# How a nanobody meets a Methylacidiphilum peroxiredoxin

The starting design was a nanobody (VHH) that sat against a peroxiredoxin from Methylacidiphilum, using its three CDR loops and part of its framework. All structures and outcomes here were predicted by computer, with nothing measured in a lab.

Target sequence: MIKILTFILTVSRQSSRYQQFLEKLFFYHNQGYQIYIFCLDEGVKEIESLATLAEGVHVLGCAYANQARSLPVIEKATYGGLGLLADLIFGSDLIMAF

Starting nanobody: QVQLQESGGGLEQAGDSLRLSCAASGLTASHYQMGWFRQAPGKEREFVAYIPSDGDITYYTNSVKGRFTISRDNAKNTVYLQMNSLKPEDTAVYYCARKDFSRLGRRIVLRDYWGQGTQVTVSS

This is the structural model for those sequences.
């Protein structure tokens, strides 16, 4: 049974926590986890770069945060609100926030 | 199986209006988003507008803001794109797109669906 790890990403690459996020992302991806990244707040700035990162890495984002920052909608990403995040959390084996 | 059928494309003059429709049929997801992308000759497909299933927030690419309006008729499972003040730069194939998100116990399912496209041509 494939394990699911969901990251809740609230920071952009300008934060030192972004590097910590990437280290965990690559570690668990290499362990065979299916990875979901729900981007909130400043994390929505990273949707474009994360959306093409690797097979088995899926990017989602807060529609309100993305719109508030006038950021483009990325074809490969999925956008929604807290209801989407809640269902993602309940479907995951492991949750990490940054 | 979700299927998307676009209609309403055609040839228009600059300044005119056109309304595209996208009827959806098939499986119901817990969350979804529907919208429009377009691809002009020789260019990559670009986002135009979307409307998520959760709420009334509509979102547009900057070049169409104030001119295009996306709306949804839930009774007909149909999304519309009202395109006003058309410009030659709007010439493209317009694709209806839907992204479904479903949770099946401890399994997450994401599905992307695309229509076949409808041509919009705007003459100067």
């Amino acid at each position: 049974m494939i394990k699911i790890l969901t990251f809740i990403l609230t920071v952009s690459r300008q934060s030192s926590r972004y590097q910590q996020f990437l280290e965990k992302l690559f570690f668990y991806h290499n362990q065979g986890y299916q990875i979901y990244i729900f981007c909130l707040d400043e994390g929505v700035k990273e949707i474009e770069s994360l959306a093409t990162l690797a097979e088995g890495v899926h990017v989602l984002g807060c529609a309100y945060a993305n719109q508030a920052r006038s950021l483009p909608v990325i074809e490969k990403a999925t956008y929604g609100g807290l209801g989407l995040l809640a269902d993602l959390i309940f479907g995951s084996d492991l949750i990490m926030a940054f | 199986q979700v299927q998307l059928q676009e209609s309403g494309g055609g040839l228009e003059q600059a300044g005119d209006s056109l309304r595209l429709s996208c009827a959806a049929s098939g499986l119901t997801a817990s969350h979804y988003q529907m919208g429009w992308f377009r691809q002009a000759p020789g260019k990559e497909r670009e986002f135009v507008a979307y409307i998520p299933s959760d709420g009334d927030i509509t979102y547009y690419t900057n070049s169409v803001k104030g001119r295009f309006t996306i709306s949804r008729d839930n009774a007909k499972n149909t999304v519309y794109l009202q395109m006003n003040s058309l410009k030659p730069e709007d010439t493209a194939v317009y694709y209806c797109a839907r992204k479904d998100f479903s949770r099946l116990g401890r399994r997450i399912v994401l599905r992307d669906y695309w229509g076949q496209g409808t041509q919009v041509t705007v003459s100067s």

Numbering runs sequentially along each chain and follows no antibody scheme.

CDR3 laid F101, I108 and L110 on a largely hydrophobic target patch that included Y36, L60, L84 and L88, while binder H31 and R103 both engaged target D87. Binder Q33 and K99 hydrogen-bonded to the target backbone between E75 and Y79. CDR2 lay against target Q67, V73 and Y79, and the framework covered V73 and E75. This design was the first baseline, and each mutant was compared with the baseline of its time.

## CDR3 and the target strand around T78

The first mutant carried two CDR3 swaps, L104S and V109I, at positions with no lasting contact with the target. In short, binding was likely unchanged. Neither new side chain found a steady partner, which probably explained the tolerance, and the starting design remained the baseline.

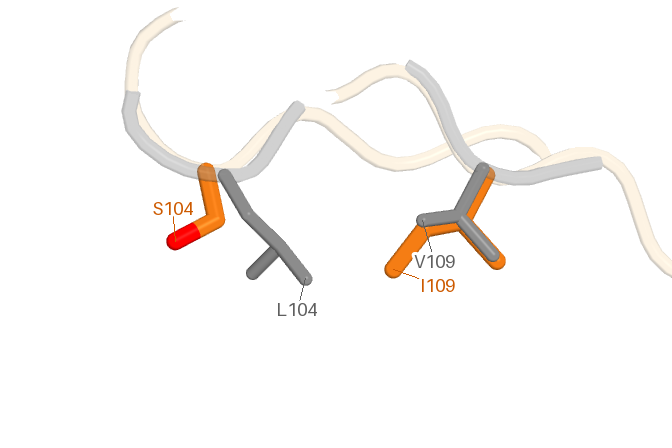
Binder swaps L104S and V109I, with old side chains gray and new ones orange; target residues, blue in other close-ups, are too distant to be drawn. Dashes in these pictures mark polar contacts in a single prediction; the text follows the consensus of the predictions, so the two can differ.

Consider K99P, which removed a CDR3 lysine that hydrogen-bonded to the backbone of target E75 and rested on A77 and T78. It worsened predicted binding and was dropped. The nanobody could no longer be placed reliably on the target. Proline cannot donate that hydrogen bond and also constrains the backbone, and either could have mattered.

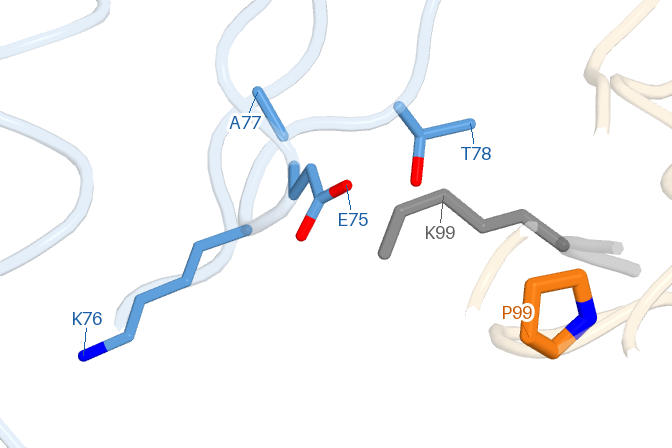
Binder swap K99P beside target E75, K76, A77 and T78.

In CDR1, Q33I replaced a glutamine bonded to the backbone of target Y79. Once it was made, binding was expected to stay level with the baseline, which stood. Isoleucine only grazed Y79, suggesting that this hydrogen bond was dispensable.

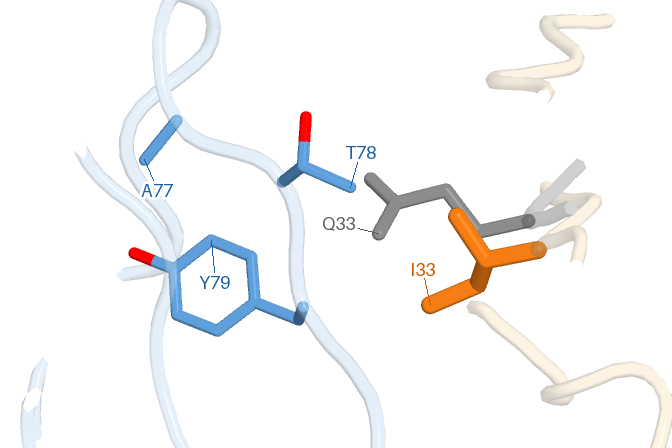
Binder swap Q33I with target A77, T78 and Y79.

F101V shortened a CDR3 side chain that lay across target L60, L84, D87 and L88. For this mutant, the modelled strength of binding persisted, and the baseline stayed. Valine reached only L84, and binder I108 lost touch with target I4. The contacts did not explain why so much packing could be spared.

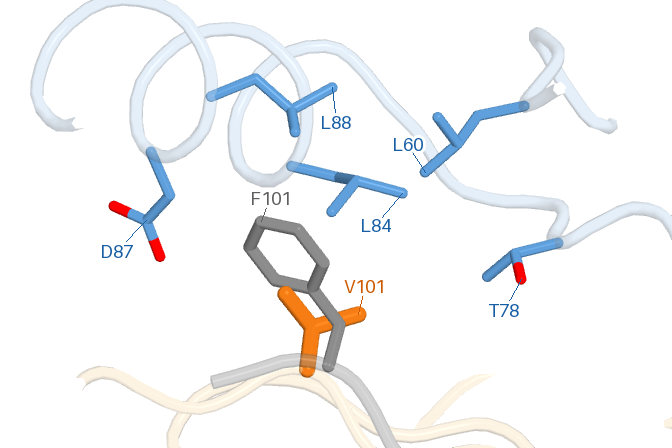
Binder swap F101V among target L60, T78, L84, D87 and L88.

## CDR2 and the target-facing side of CDR3

I57T changed a CDR2 residue that only brushed target Y64 and Q67. As a result, predicted affinity was gained, and this mutant became the baseline. Threonine had no steady target contact, so no new interaction accounted for the gain. A smaller, more polar residue may simply have suited the rim of the interface.

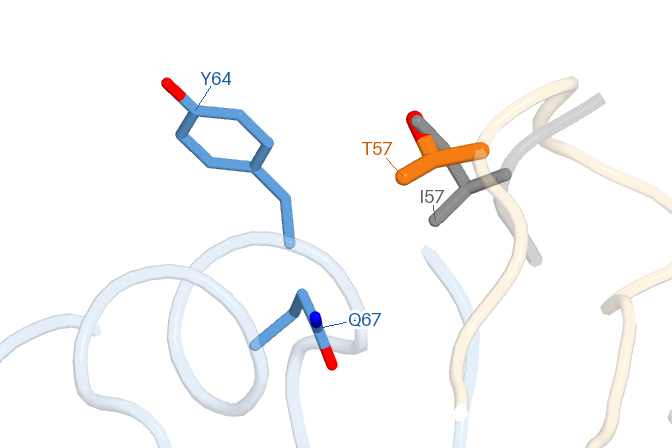
Binder swap I57T near target Y64 and Q67.

L110F put a ring in place of the CDR3 leucine that rested on target Y36 and H58. The short version was likely worse binding, so leucine stayed. Phenylalanine kept Y36 but traded H58 for L60 and T78, while binder R103 lost its salt bridge and packing with target D87. The extra bulk may have nudged the loop out of position.

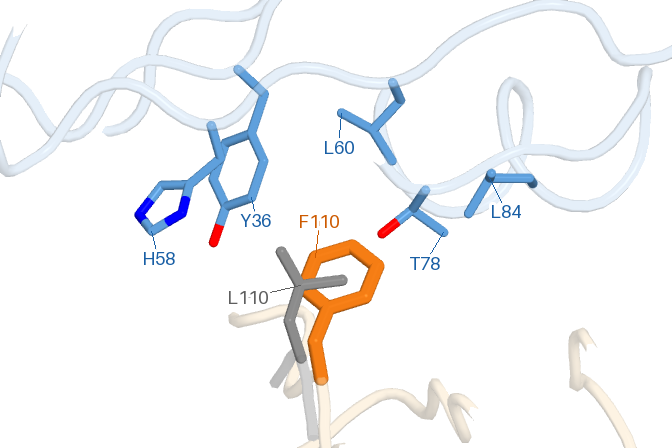
Binder swap L110F with target Y36, H58, L60, T78 and L84.

Consider T58S with K99S. Binder T58 by then barely reached target Q67, whereas K99 still held the E75 backbone and lay on A77 and T78. The pair greatly worsened predicted binding and was discarded. No dependable arrangement of the complex emerged. Given K99P, losing the lysine was the likelier cause, although neither serine was tested alone.

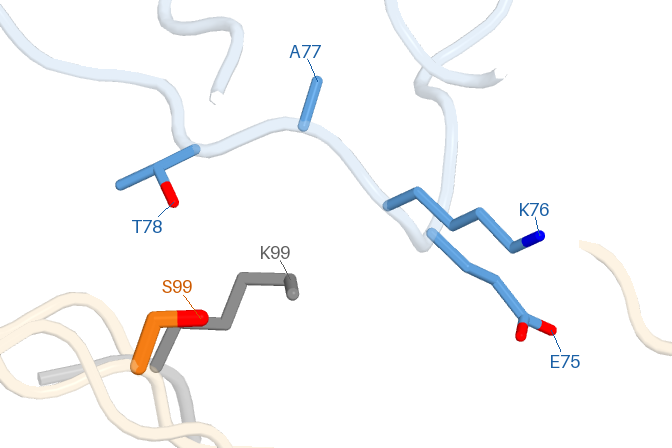
Binder swap K99S beside target E75, K76, A77 and T78.

I108E introduced a charge where a CDR3 isoleucine nestled among target I4, Y36, L88 and G91. With this swap in place, binding was expected to decrease, and the baseline was retained. Glutamate made no lasting contact, and binder R103 lost its hold on target D87. Burying a carboxylate without a partner is costly, which plausibly drove it off this nonpolar patch.

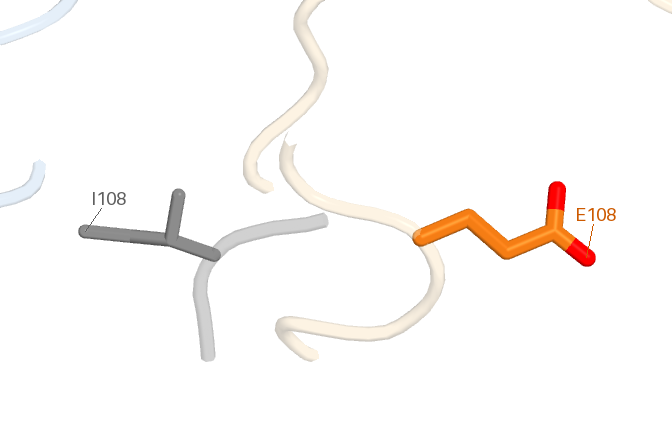
Binder swap I108E, with the old binder laid onto the new pose and no target residue near enough to draw.

Back in CDR2, P52L replaced a proline that skimmed target A63 and Y79. For this mutant, the computed strength of binding grew greatly, and it became the baseline, carrying T57 with it. Leucine settled against target Y79 and G80. Nearby, binder T58 regained a backbone hydrogen bond to target Q67, and binder Y59 left target A63 to lie on V73 and bond to the L71 backbone. A longer nonpolar side chain probably filled space that proline could not, and a freer backbone may have helped its neighbours adjust.

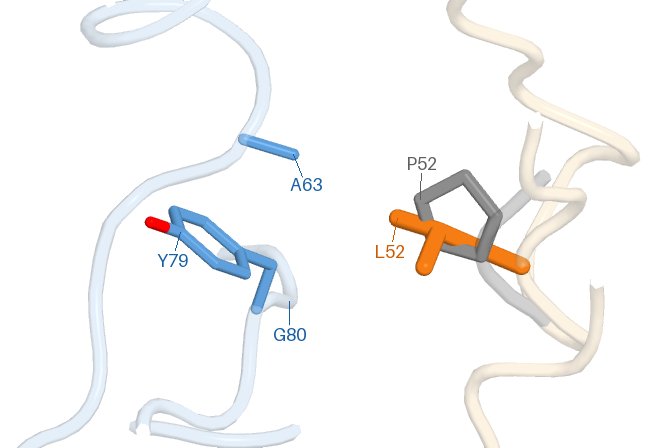
Binder swap P52L with target A63, Y79 and G80.

R106Y and L110W came together in CDR3, where R106 formed a salt bridge with target D93 and L110 touched target Y36 and H58. As a result of the pair, much predicted affinity was lost, and neither was kept. Tyrosine lay on target F90 without the salt bridge, and tryptophan shifted to target L60 and T78. Among other losses, binder F101 came away from L60. The shift resembled L110F and suggested crowding, but the missing charge could also have contributed.

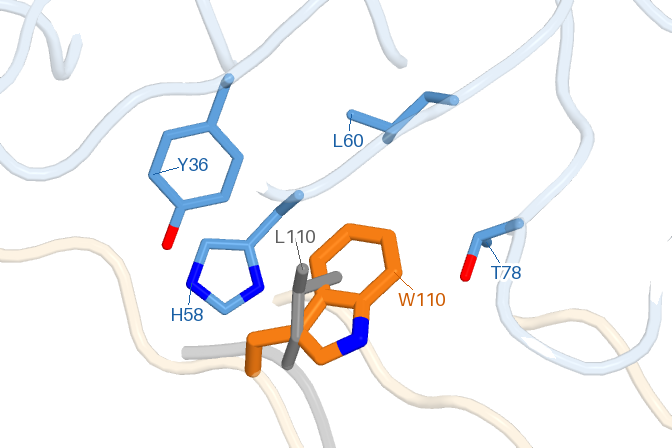
Binder swap L110W among target Y36, H58, L60 and T78.

The next mutant combined D54M, at a CDR2 position without steady contact, and K99R, at the lysine that met target E75, A77 and T78. In brief, binding was likely far worse, and the baseline stood. Methionine found no partner, while arginine bonded to the backbone of target E75 and A77 and still touched T78. Binder Y59 rearranged its contacts, and binder Q33 and Y50 lost their packing against target Y79. The larger arginine may have disturbed its surroundings, though its effect could not be separated from that of D54M.

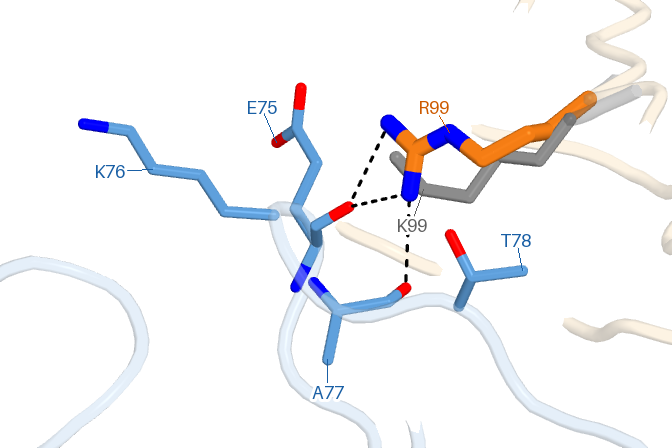
Binder swap K99R beside target E75, K76, A77 and T78.

Consider F101I, which removed the ring spanning target L60, L84, D87 and L88. It weakened modelled binding and was set aside. Isoleucine touched target T78 and L84, and binder R106 and R107 picked up contacts, but binder H31 lost its hydrogen bonds to target G83 and D87. Loss of the ring was not a sufficient explanation, since valine had been tolerated. The difference might have come from isoleucine's shape or from the changed baseline.

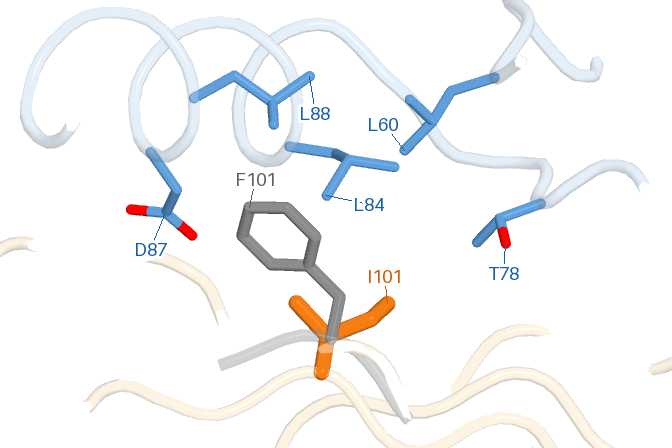
Binder swap F101I among target L60, T78, L84, D87 and L88.

## CDR1 and the edge of CDR2

Y59T shortened the CDR2 tyrosine that lay on target Q67 and V73 and bonded to the L71 backbone. Once it was introduced, binding was expected to stay about level, so the baseline kept tyrosine. Threonine made only glancing contact with Q67 and V73, implying that the tyrosine's interactions brought little net benefit.

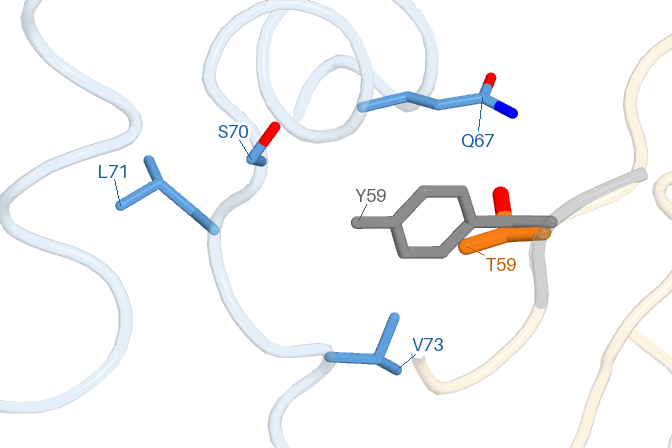
Binder swap Y59T near target Q67, S70, L71 and V73.

H31N and Q33M altered CDR1 together. H31 had touched target G83 and L84 and bonded to D87 and the G83 backbone, while Q33 had leaned on target Y79 and bonded to its backbone. For this mutant, predicted binding strength shrank, and both swaps were dropped. Asparagine kept L84 and D87 but lost G83, and methionine lay on T78 and Y79 without a hydrogen bond. Binder R103 also lost its bond to the D87 backbone. Because Q33I had been tolerated, H31N seemed the likelier cause, though it was never isolated.

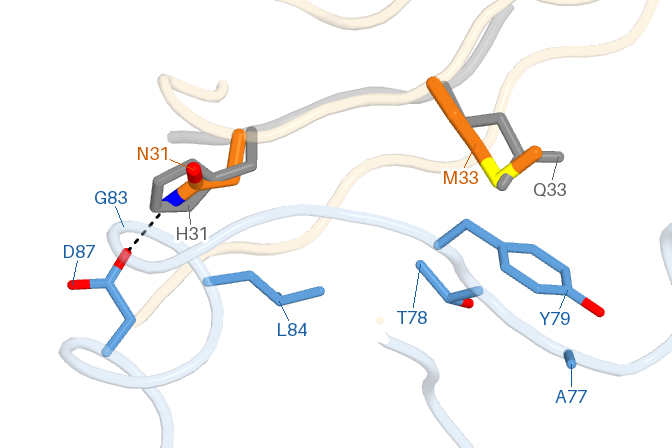
Binder swaps H31N and Q33M with target T78, Y79, G83, L84 and D87.

Q33R with Y59N replaced both the glutamine on target Y79 and the tyrosine on target Q67, L71 and V73. The result was a large loss of computed affinity, and the baseline held. Asparagine hardly reached Q67 and V73. Arginine bonded to the backbone of target E75 and A77, while binder K99 lost its own bond to E75, and binder H31 and Y50 also gave up contacts. Since Y59T had been harmless, competition between R33 and K99 was a plausible but unproven reason.

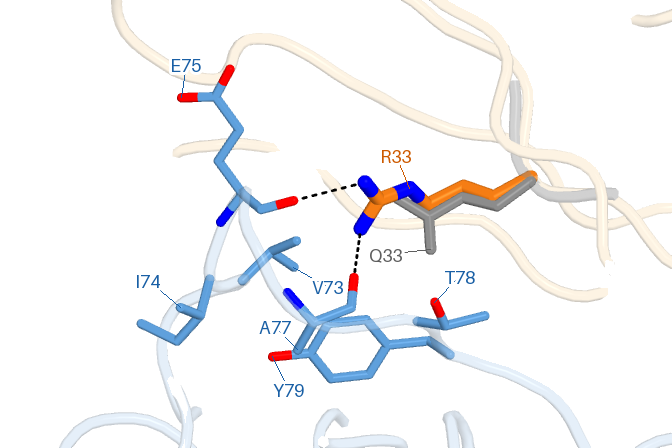
Binder swap Q33R with target V73, E75, A77, T78 and Y79.

## The CDR3 rim and the surface around target Y79

R107G removed a CDR3 side chain that scarcely met target M1. The short version was likely no change, and the swap was not carried forward. Glycine lightly brushed target I4 and G91. Binder R103 lost its bond to the target D87 backbone, suggesting that neither this bond nor the R107 side chain was essential.

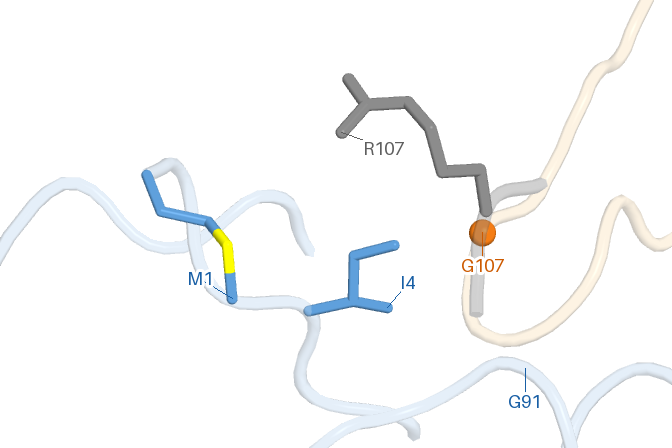
Binder swap R107G near target M1, I4 and G91.

Consider L52R, which put a charge in place of the CDR2 leucine resting on target Y79 and G80. It sharply worsened predicted binding, so leucine remained. Arginine touched target A63 and G80 but not Y79, and binder L110 slid from target H58 to T78. Together with P52L, this suggested a site suited to a moderately large nonpolar side chain.

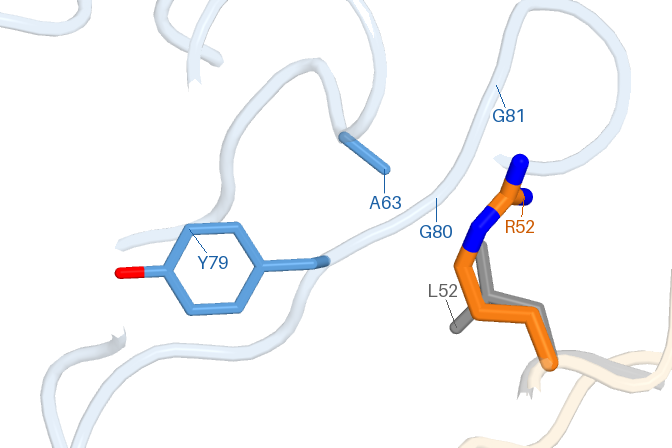
Binder swap L52R with target A63, Y79, G80 and G81.

Q33L and T57K replaced the glutamine that bonded to and leaned on target Y79, and the threonine that just reached target Q67. Once both were made, binding was expected to increase, and this mutant became the baseline. Leucine lay against target T78 and Y79, whereas lysine had no steady contact. Binder Y50 and Y59 gained target A63, and binder F37 gained target V73, although T58 and Y59 gave up hydrogen bonds and Y59 left V73. Nonpolar packing at position 33 may have helped, but isoleucine there had brought no gain, and neither swap could be credited alone.

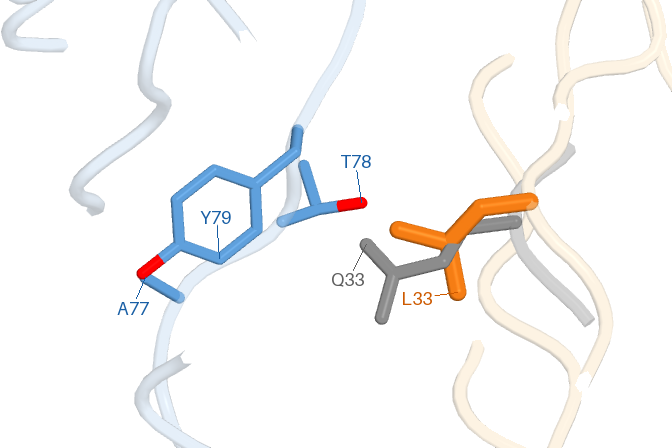
Binder swap Q33L with target A77, T78 and Y79.

## The whole interface

That last mutant was the best design overall. It differed from the start by Q33L, P52L and I57K, and was predicted to bind far better, with a confidently modelled interface.

Final nanobody: QVQLQESGGGLEQAGDSLRLSCAASGLTASHYLMGWFRQAPGKEREFVAYILSDGDKTYYTNSVKGRFTISRDNAKNTVYLQMNSLKPEDTAVYYCARKDFSRLGRRIVLRDYWGQGTQVTVSS

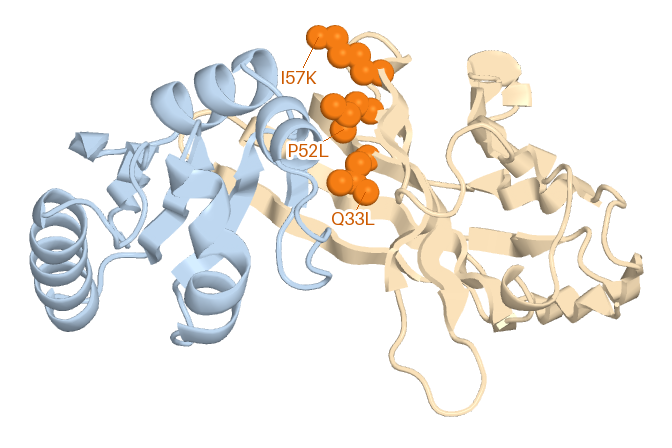
The final complex, with the target pale blue, the binder pale orange and the side chains changed by Q33L, P52L and I57K as orange spheres.

The predictions favored well-fitted nonpolar side chains on two target surfaces. Around target T78, Y79 and G80, leucine at binder position 52 gave the clearest gain, and leucine at 33 belonged to a favorable pair. On the patch around target Y36 and L88, they favored isoleucine at binder 108 and leucine at 110. Phenylalanine was the safest choice at binder 101, although valine was tolerated in the starting design.

Among polar binder residues, the predictions favored keeping K99 against the target backbone at E75 and A77 and, on less direct evidence, H31 and R103 around target D87. Binder positions 59, 104, 107 and 109 accepted the swaps tried without predicted cost, apart from Y59N in a damaging pair, and position 57 did well with a polar residue. The changes to avoid were arginine at 52, glutamate at 108, aromatic bulk at 110, isoleucine at 101, replacement of K99 and, more tentatively, an arginine at 33 competing for that lysine's site.